The target was a chemoreceptor zinc-binding protein from Pseudomonadota, or possibly one domain of it: MSAFFFQRINDHIQYLNRLQRALDKAEDFTCSTCHECKLGIWFDQEGKDEVTACGMDPQALAEPHTAFHDACFRALECRHAGDAAGERAAITEMYKHSNTLINLLMELDKAGQAKK

The starting binder was a 125-residue nanobody: QVQLVESGGGSVQAGGSLRLSCAASGYTSSIHVMGWFRQAPGKEREGVAALIESRGTAYYADSVKGRFTVSLDNAKNTVYLQMNSLKPEDTALYYCAALSGVSIRLLSPSHYNYWGQGTQVTVSA

Modelled complex:
Amino acid sequence: MSAFFFQRINDHIQYLNRLQRALDKAEDFTCSTCHECKLGIWFDQEGKDEVTACGMDPQALAEPHTAFHDACFRALECRHAGDAAGERAAITEMYKHSNTLINLLMELDKAGQAKK
Amino acid sequence: QVQLVESGGGSVQAGGSLRLSCAASGYTSSIHVMGWFRQAPGKEREGVAALIESRGTAYYADSVKGRFTVSLDNAKNTVYLQMNSLKPEDTALYYCAALSGVSIRLLSPSHYNYWGQGTQVTVSA
């Protein structure tokens, strides 16, 4: 696994851990857009071409990544509205999209190594 | 890139009212929260009010609840702060701020991506 994709997987795992701690223990947390994290910045600049070169449709990566960040927004919007069920559902969606994203990043890492 | 421009500051006697405006321009579709902050001389910048645009949900500092109202004009990309029953303690430089995201602590200035230059509000006793 390349250092870049390993770090992007770790970034999203830590993002979820920080969110869960903040929700459980009154720590502060900010959900940001998918364009502001390191994976999103890379994807917007050069990653679409690199993903295509690895044989993956760039949208196959972009969709779960965007959905992960959108679910974070919904979780916090629901929390501010007092909608506990909506908050839980949105967090469940974040875990689902995180798992999809991790698997895709591992596929990209394997594809990139195979070409070298 | 988002630019924020405040207006509507001024001087008023205690008990009076002012309405601040914040016009947003640029990539405003990326903004999820608009906030109002203030800083009095020698004090740290503090949160006054915030609005989550998707739900129109407003949040206020305890010191301004019932006196201040935040609102949004979507057609003009403009956020307002209506300040009623003003007190000398409300004297400060007022800032508009925007967040591309949502935070648990909506009144924490450290989360906000974009800031206006501020508008002065002075309340005489």
């Amino acid at each position: 696994m390349s250092a870049f994709f390993f770090q992007r997987i770790n970034d999203h795992i830590q993002y979820l851990n920080r969110l869960q701690r903040a929700l459980d223990k009154a720590e502060d947390f900010t959900c940001s857009t998918c364009h502001e994290c390191k994976l999103g910045i890379w994807f917007d600049q050069e990653g679409k071409d690199e993903v295509t070169a690895c044989g993956m449709d760039p949208q196959a990566l972009a969709e779960p990544h965007t959905a992960f960040h959108d679910a974070c927004f919904r979780a916090l919007e629901c929390r501010h509205a007092g909608d506990a069920a909506g908050e839980r559902a949105a967090i469940t969606e974040m875990y689902k999209h995180s798992n999809t994203l991790i698997n895709l990043l591992m596929e990209l890492d394997k594809a990139g190594q195979a070409k070298k | 890139q988002v630019q924020l421009v405040e207006s509507g500051g001024g001087s008023v006697q205690a008990g009076g009212s002012l309405r601040l405006s914040c016009a947003a321009s640029g990539y405003t579709s990326s903004i999820h929260v608009m906030g109002w902050f203030r800083q009095a001389p020698g004090k740290e910048r503090e949160g006054v009010a915030a609005l989550i645009e998707s739900r129109g949900t407003a949040y206020y500092a305890d010191s301004v609840k019932g006196r201040f109202t935040v609102s949004l004009d979507n057609a003009k990309n403009t956020v307002y702060l209506q300040m009623n029953s003003l007190k000398p303690e409300d004297t400060a430089l007022y800032y508009c701020a925007a967040l591309s995201g949502v935070s648990i602590r909506l009144l924490s200035p450290s989360h906000y991506n974009y800031w206006g230059q501020g508008t002065q509000v002075t309340v005489s006793a």

The site combined a helical face, carrying target Phe73, Leu76, Glu77 and His80, with a loop around target Asp28 to Cys31. The nanobody's CDR3 ran along that loop, its Val102 and Ile104 pairing backbone to backbone with target Cys31 and Phe29. On the helical side, His32 of CDR1 lay against target Phe73, while Ile52, Ser54 and Arg55 of CDR2 gathered around target Glu77. Numbering is sequential along each chain and follows no antibody scheme. All structures and changes in binding here were computed, and none was measured.

The first design combined p.Leu99Ile and p.Ser103Tyr in CDR3, and the verdict was a large predicted loss. Binder Leu99 had only grazed target Thr30, whereas Ser103 had rested against it and hydrogen-bonded through its backbone to target His80. The variant could not be placed reliably. A tyrosine ring may have been too large for the serine's space, though the mutations were not separated.

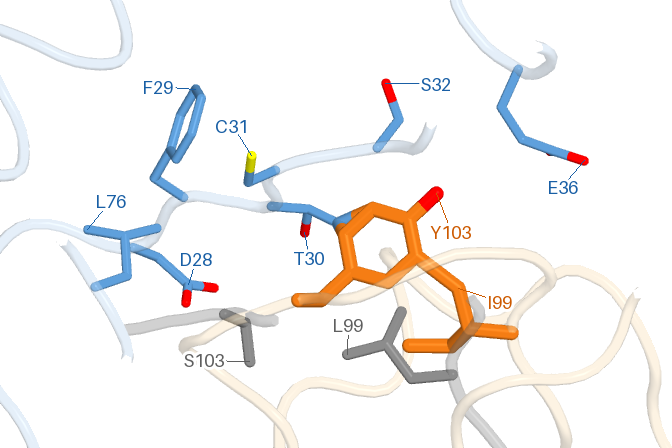
The p.Ser103Tyr and p.Leu99Ile mutations near target Phe29, Thr30 and Leu76, with old side chains gray, new ones orange and target residues blue. Here and below, any dashes link polar atoms that lie close in one sampled model; the discussion ignores those that don't recur across predictions.

With p.Arg105Ile in CDR3, the variant and the starting design were predicted to bind about equally. The arginine's hydrogen bond to the backbone of target Ala26 disappeared, but isoleucine kept the main-chain bond and the packing with target Asp28. The guanidinium group therefore seemed dispensable. With nothing gained, the mutation was left behind.

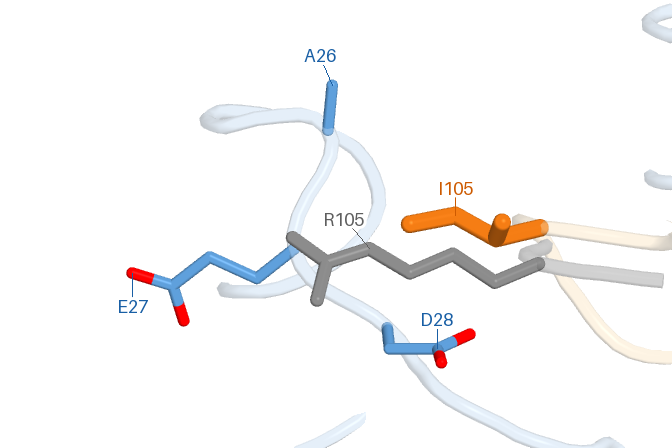
The p.Arg105Ile mutation beside target Ala26, Glu27 and Asp28.

Given p.His32Tyr in CDR1, predicted binding stayed level. Tyrosine leaned on target Phe73 as histidine had, so one aromatic ring apparently served as well as another. The starting sequence remained the best design so far.

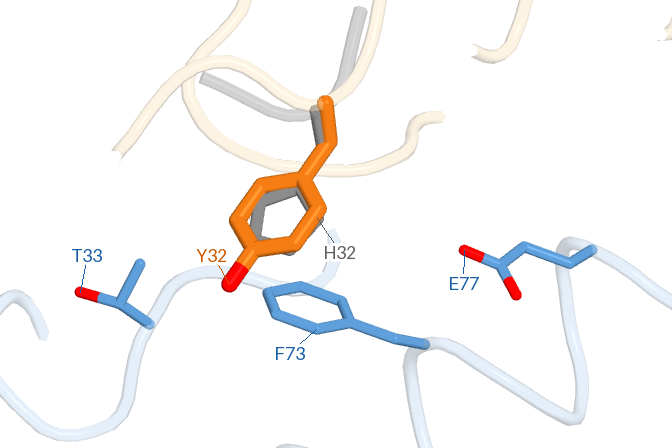
The p.His32Tyr mutation with target Thr33, Phe73 and Glu77.

Pairing p.Ser54Thr in CDR2 with p.Leu106Ala in CDR3 brought a large computed loss. Binder Ser54 had hydrogen-bonded to target Glu77, and binder Leu106 had lain against target His80. No dependable pose emerged. The added methyl could have disturbed the hydrogen bond, or the shortened leucine could have left the histidine unsupported.

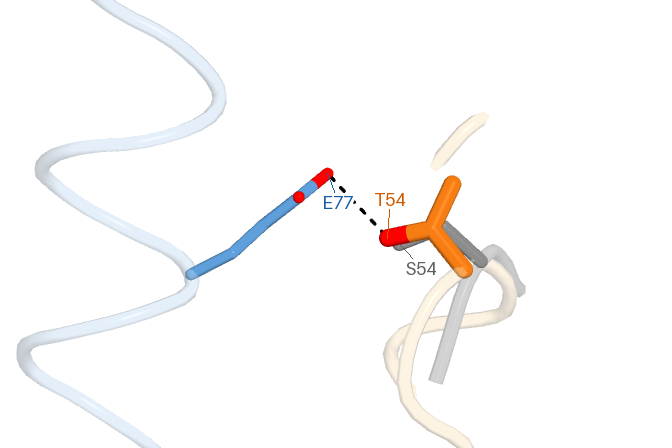
The p.Ser54Thr mutation beside target Glu77.

A design carrying p.Ser54Gln, p.Ile104Leu, p.Arg105Ser and p.Leu106Asp was predicted to bind more weakly than the start. It altered a CDR2 partner of target Glu77 along with a run of CDR3, including Ile104, which had nestled among target Ala22, Phe29 and Leu76. Its placement was uncertain. Putting a carboxylate where leucine had covered target His80 was one plausible cost among several.

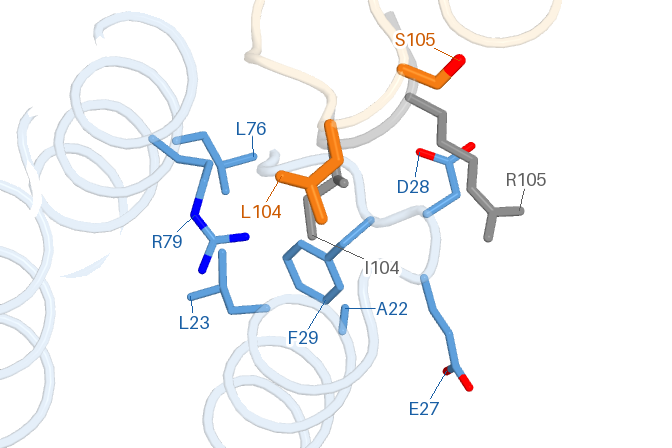
The p.Ile104Leu and p.Arg105Ser mutations among target Ala22, Asp28, Phe29 and Leu76.

Modelled binding held steady with p.Arg55Lys in CDR2. Lysine preserved the positive charge and the packing against target Glu77. Nearby, binder Tyr59 picked up contact with target His80, including a hydrogen bond to its backbone, but this brought no evident benefit and the mutation was not kept.

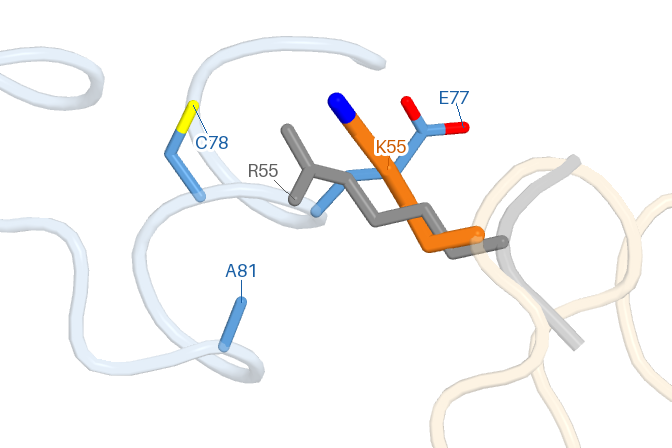
The p.Arg55Lys mutation near target Glu77, Cys78 and Ala81.

For p.Ser100Gly, p.Ser103Phe, p.Arg105Ala and p.Ser108Thr, all in CDR3, the prediction was a large loss. Binder Ser100 and Ser108 had only brushed the target loop, while Ser103 and Arg105 had been closely engaged with it. No convincing pose was found. Another ring at position 103 was a suspect, although glycine might also have loosened CDR3.

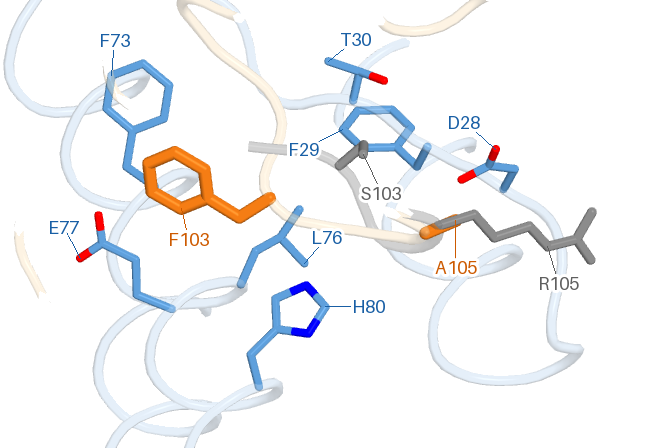
The p.Ser103Phe and p.Arg105Ala mutations, laid onto the earlier design's pose, near target Asp28, Thr30, Leu76 and His80.

The variant with p.His32Arg in CDR1 and p.Ile52Leu in CDR2 was predicted to bind far more tightly than the start. Binder Arg32 still lay against target Phe73 and now formed a salt bridge with target Glu77, while Leu52 kept the isoleucine's contacts with target Glu77 and His80. Binder Tyr59 also engaged target His80, and binder Val102 reached target Phe73. Arginine suits such a spot, offering an aliphatic stem to the ring and a charged tip to the acid, which tyrosine could not do. That was an attractive explanation, but the leucine's share was unknown. Both mutations were carried forward.

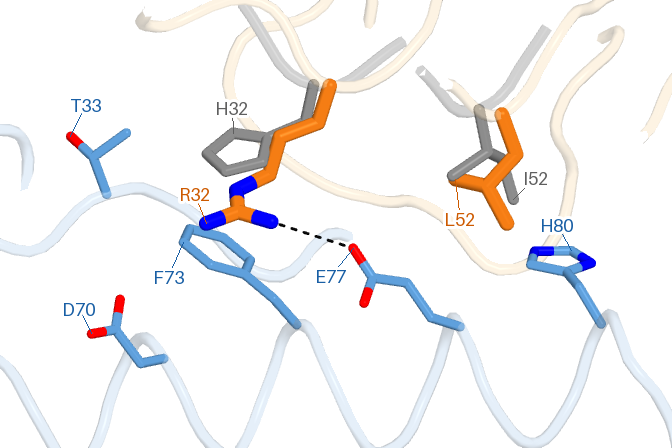
The p.His32Arg and p.Ile52Leu mutations facing target Phe73, Glu77 and His80.

On that background, with p.His111Asn in CDR3, predicted binding rose. The smaller amide kept the hydrogen bonds to target Asp28 and Thr30 while giving up the ring's packing on the aspartate. Elsewhere, binder Arg55 met target Cys78 and binder Val102 met target Glu77, while binder Ile104 lost its packing against target Phe29. The interface may have settled more comfortably, but the contacts gave no clear reason. This became the best design so far.

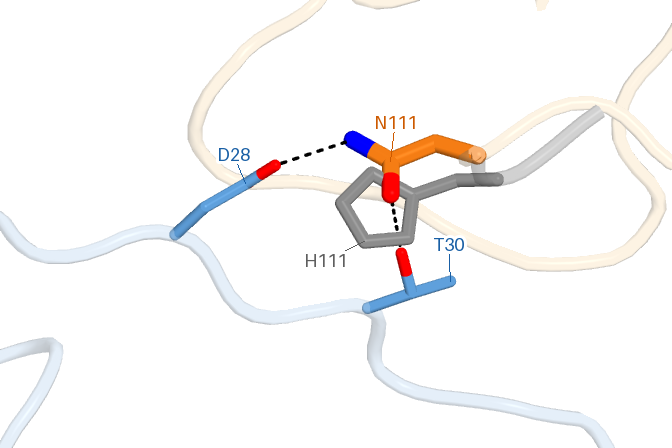
The p.His111Asn mutation beside target Asp28 and Thr30.

The CDR3 pair p.Ser103Pro and p.Ser108Asn came out neutral in the prediction. Proline retained the serine's contacts with target Thr30 and His80, suggesting that a compact residue could fit there, and Asn108 turned a glancing contact with target Asp28 into a hydrogen bond. Binder Arg55 shifted from target Cys78 to Glu77, and binder Thr57 met target His80. The pair was not adopted.

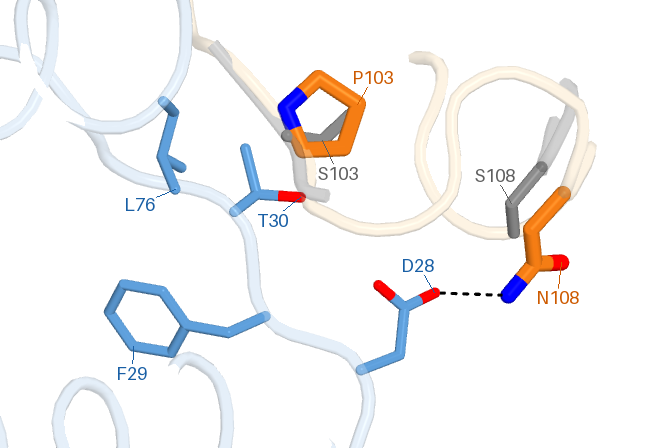
The p.Ser103Pro and p.Ser108Asn mutations near target Asp28, Phe29 and Thr30.

Against the best design so far, the variant with p.Val102Tyr and p.Ile104His was expected to bind far more weakly. Binder Val102 had touched target Phe73, Leu76 and Glu77, and binder Ile104 had touched target Ala22 and Leu76, each while pairing its backbone with the target loop. The variant had no trustworthy pose. Larger, more polar rings probably fitted poorly in this mostly hydrophobic seam.

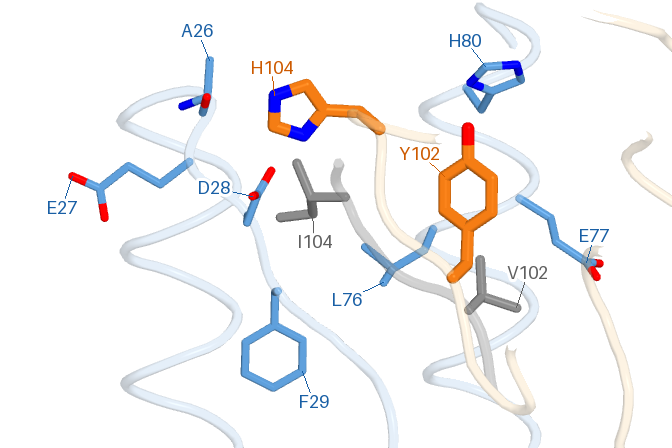
The p.Val102Tyr and p.Ile104His mutations among target Phe29, Leu76, Glu77 and His80.

With p.Ser103Met alone, computed binding dropped sharply. The serine had sat against target Thr30 with its backbone bonded to target His80, and the methionine variant could not be positioned with confidence. Since even a flexible side chain was rejected where proline had been accepted, lack of room was the likely cause.

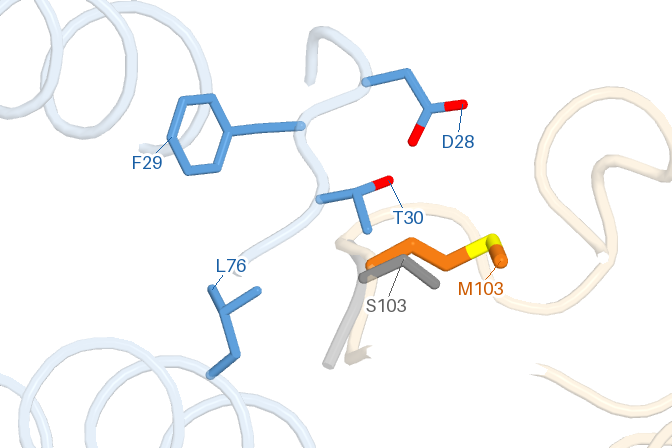
The p.Ser103Met mutation near target Phe29, Thr30 and Leu76.

Next came p.Ala58Gln in CDR2 with p.Ser100Arg, p.Arg105Asn and p.Ser108Asn in CDR3, and the verdict was a predicted gain. Where serine had only skimmed target Thr33 and Phe73, binder Arg100 formed a salt bridge with target Glu36. Binder Asn108 hydrogen-bonded to target Asp28, Asn105 preserved the backbone bond and packing with that same aspartate, and Gln58 made no lasting contact. Binder Ser103 gained a hydrogen bond to target Thr30 and binder Thr57 settled against target His80, while binder Arg55 left target Cys78. The new salt bridge was a plausible contributor, but no design isolated it. All four mutations were carried forward.

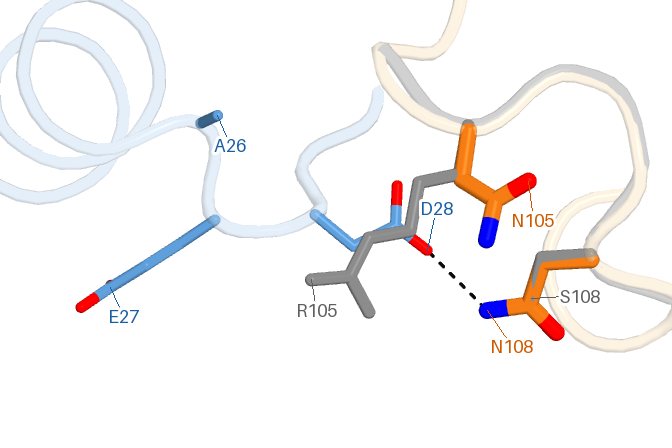
The p.Arg105Asn and p.Ser108Asn mutations beside target Ala26, Glu27 and Asp28.

A design with p.Thr57Asp in CDR2 and p.Val102Phe, p.Ser103Thr and p.Ile104Leu in CDR3 was predicted to bind far more weakly than the best design so far. The backbone pairing survived, and Thr103 even added hydrogen bonds to the target loop. However, binder Phe102 exchanged target Phe73 for His80, and CDR2 lost much of its hold: Asp57 no longer touched target His80, Leu52 left target Glu77 and His80, and Arg55 left target Ala81. A bulkier CDR3 may have pushed CDR2 off the helix, or the aspartate may have been unwelcome near an acidic surface.

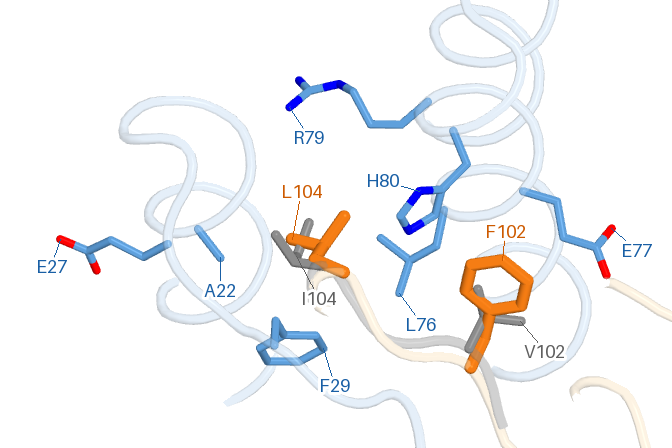
The p.Ile104Leu and p.Val102Phe mutations among target Ala22, Phe29, Leu76 and His80.

Given p.Glu53Lys in CDR2 and p.Val102Ile, p.Ile104Leu and p.Asn108Gly in CDR3, modelled binding fell. Binder position 53 stayed out of steady contact, and Ile102 kept the valine's partners. Binder Leu104 traded packing on target Asp28 and Phe29 for Ala22 and Arg79, and Gly108 could no longer hydrogen-bond to target Asp28. The salt bridge from binder Arg32 to target Glu77 also disappeared. Those polar losses could account for the result, though no single mutation could be blamed.

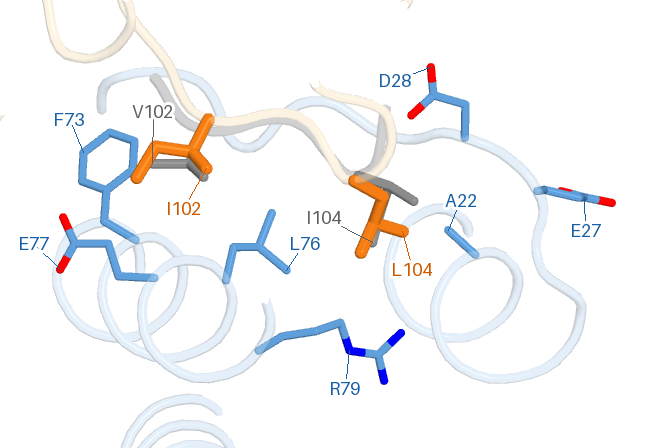
The p.Ile104Leu and p.Val102Ile mutations near target Ala22, Phe73, Leu76 and Arg79.

Tested by itself, p.Ser103Tyr gave a large predicted loss. It removed the small hydroxyl side chain that now bonded to target Thr30, and no reliable pose remained. Tyrosine was thus enough to do the damage on this background, consistent with the crowding inferred from methionine.

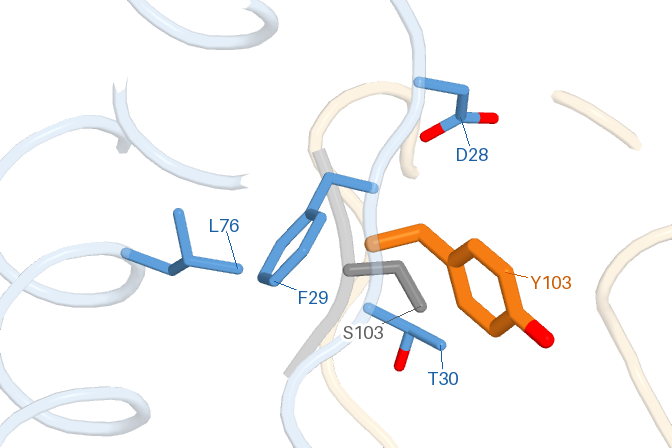
The p.Ser103Tyr mutation near target Asp28, Phe29, Thr30 and Leu76.

The p.Ser54Asn variant in CDR2 and the best design so far were predicted to bind about the same. Asparagine maintained the hydrogen bond to target Glu77 and added some packing against it, so either small donor appeared adequate. Serine was retained.

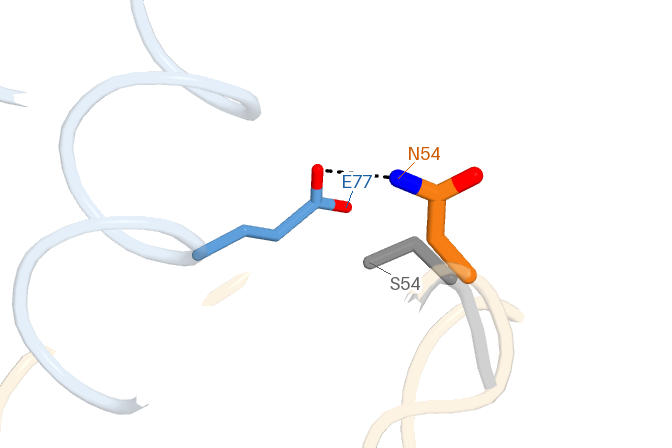
The p.Ser54Asn mutation beside target Glu77.

The best design overall carried p.His32Arg, p.Ile52Leu, p.Ala58Gln, p.Ser100Arg, p.Arg105Asn, p.Ser108Asn and p.His111Asn. It was predicted to bind far better than the start, with a confidently modelled interface.

Its sequence was: QVQLVESGGGSVQAGGSLRLSCAASGYTSSIRVMGWFRQAPGKEREGVAALLESRGTQYYADSVKGRFTVSLDNAKNTVYLQMNSLKPEDTALYYCAALRGVSINLLNPSNYNYWGQGTQVTVSA

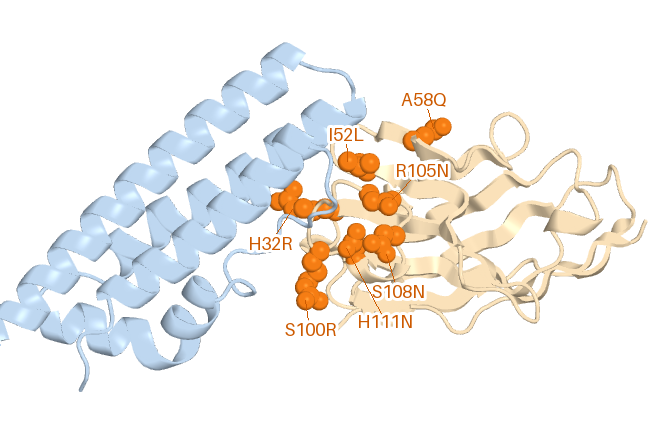
The whole final complex, with the target pale blue, the binder pale orange and side chains that differ from the start shown as orange spheres.

For this target, the predictions favored a closely fitted CDR3 core: Val102 and Ile104 pairing with the backbone of target Cys31 and Phe29 while presenting aliphatic side chains to target Leu76, with a compact Ser103 between them. Around that core they favored positive charges facing the target's acids, with binder Arg32, Arg100 and Arg55 bridging to target Glu77, Glu36 and Asp83, respectively. Small polar residues suited binder position 54, facing target Glu77, and positions 108 and 111, facing target Asp28. Binder Leu52, Thr57 and Leu106 covered target His80, while position 105 seemed to work largely through its backbone and accepted quite different side chains.

The clearest thing to avoid was a long or aromatic side chain at binder position 103. Designs with rings at 102 or 104, leucine at 104, or alanine or aspartate at 106 also fared worse, though always alongside other mutations. Overall, the predictions favored leaving the core intact and adding complementary charges and hydrogen bonds at its rim, while keeping CDR2 against the helix.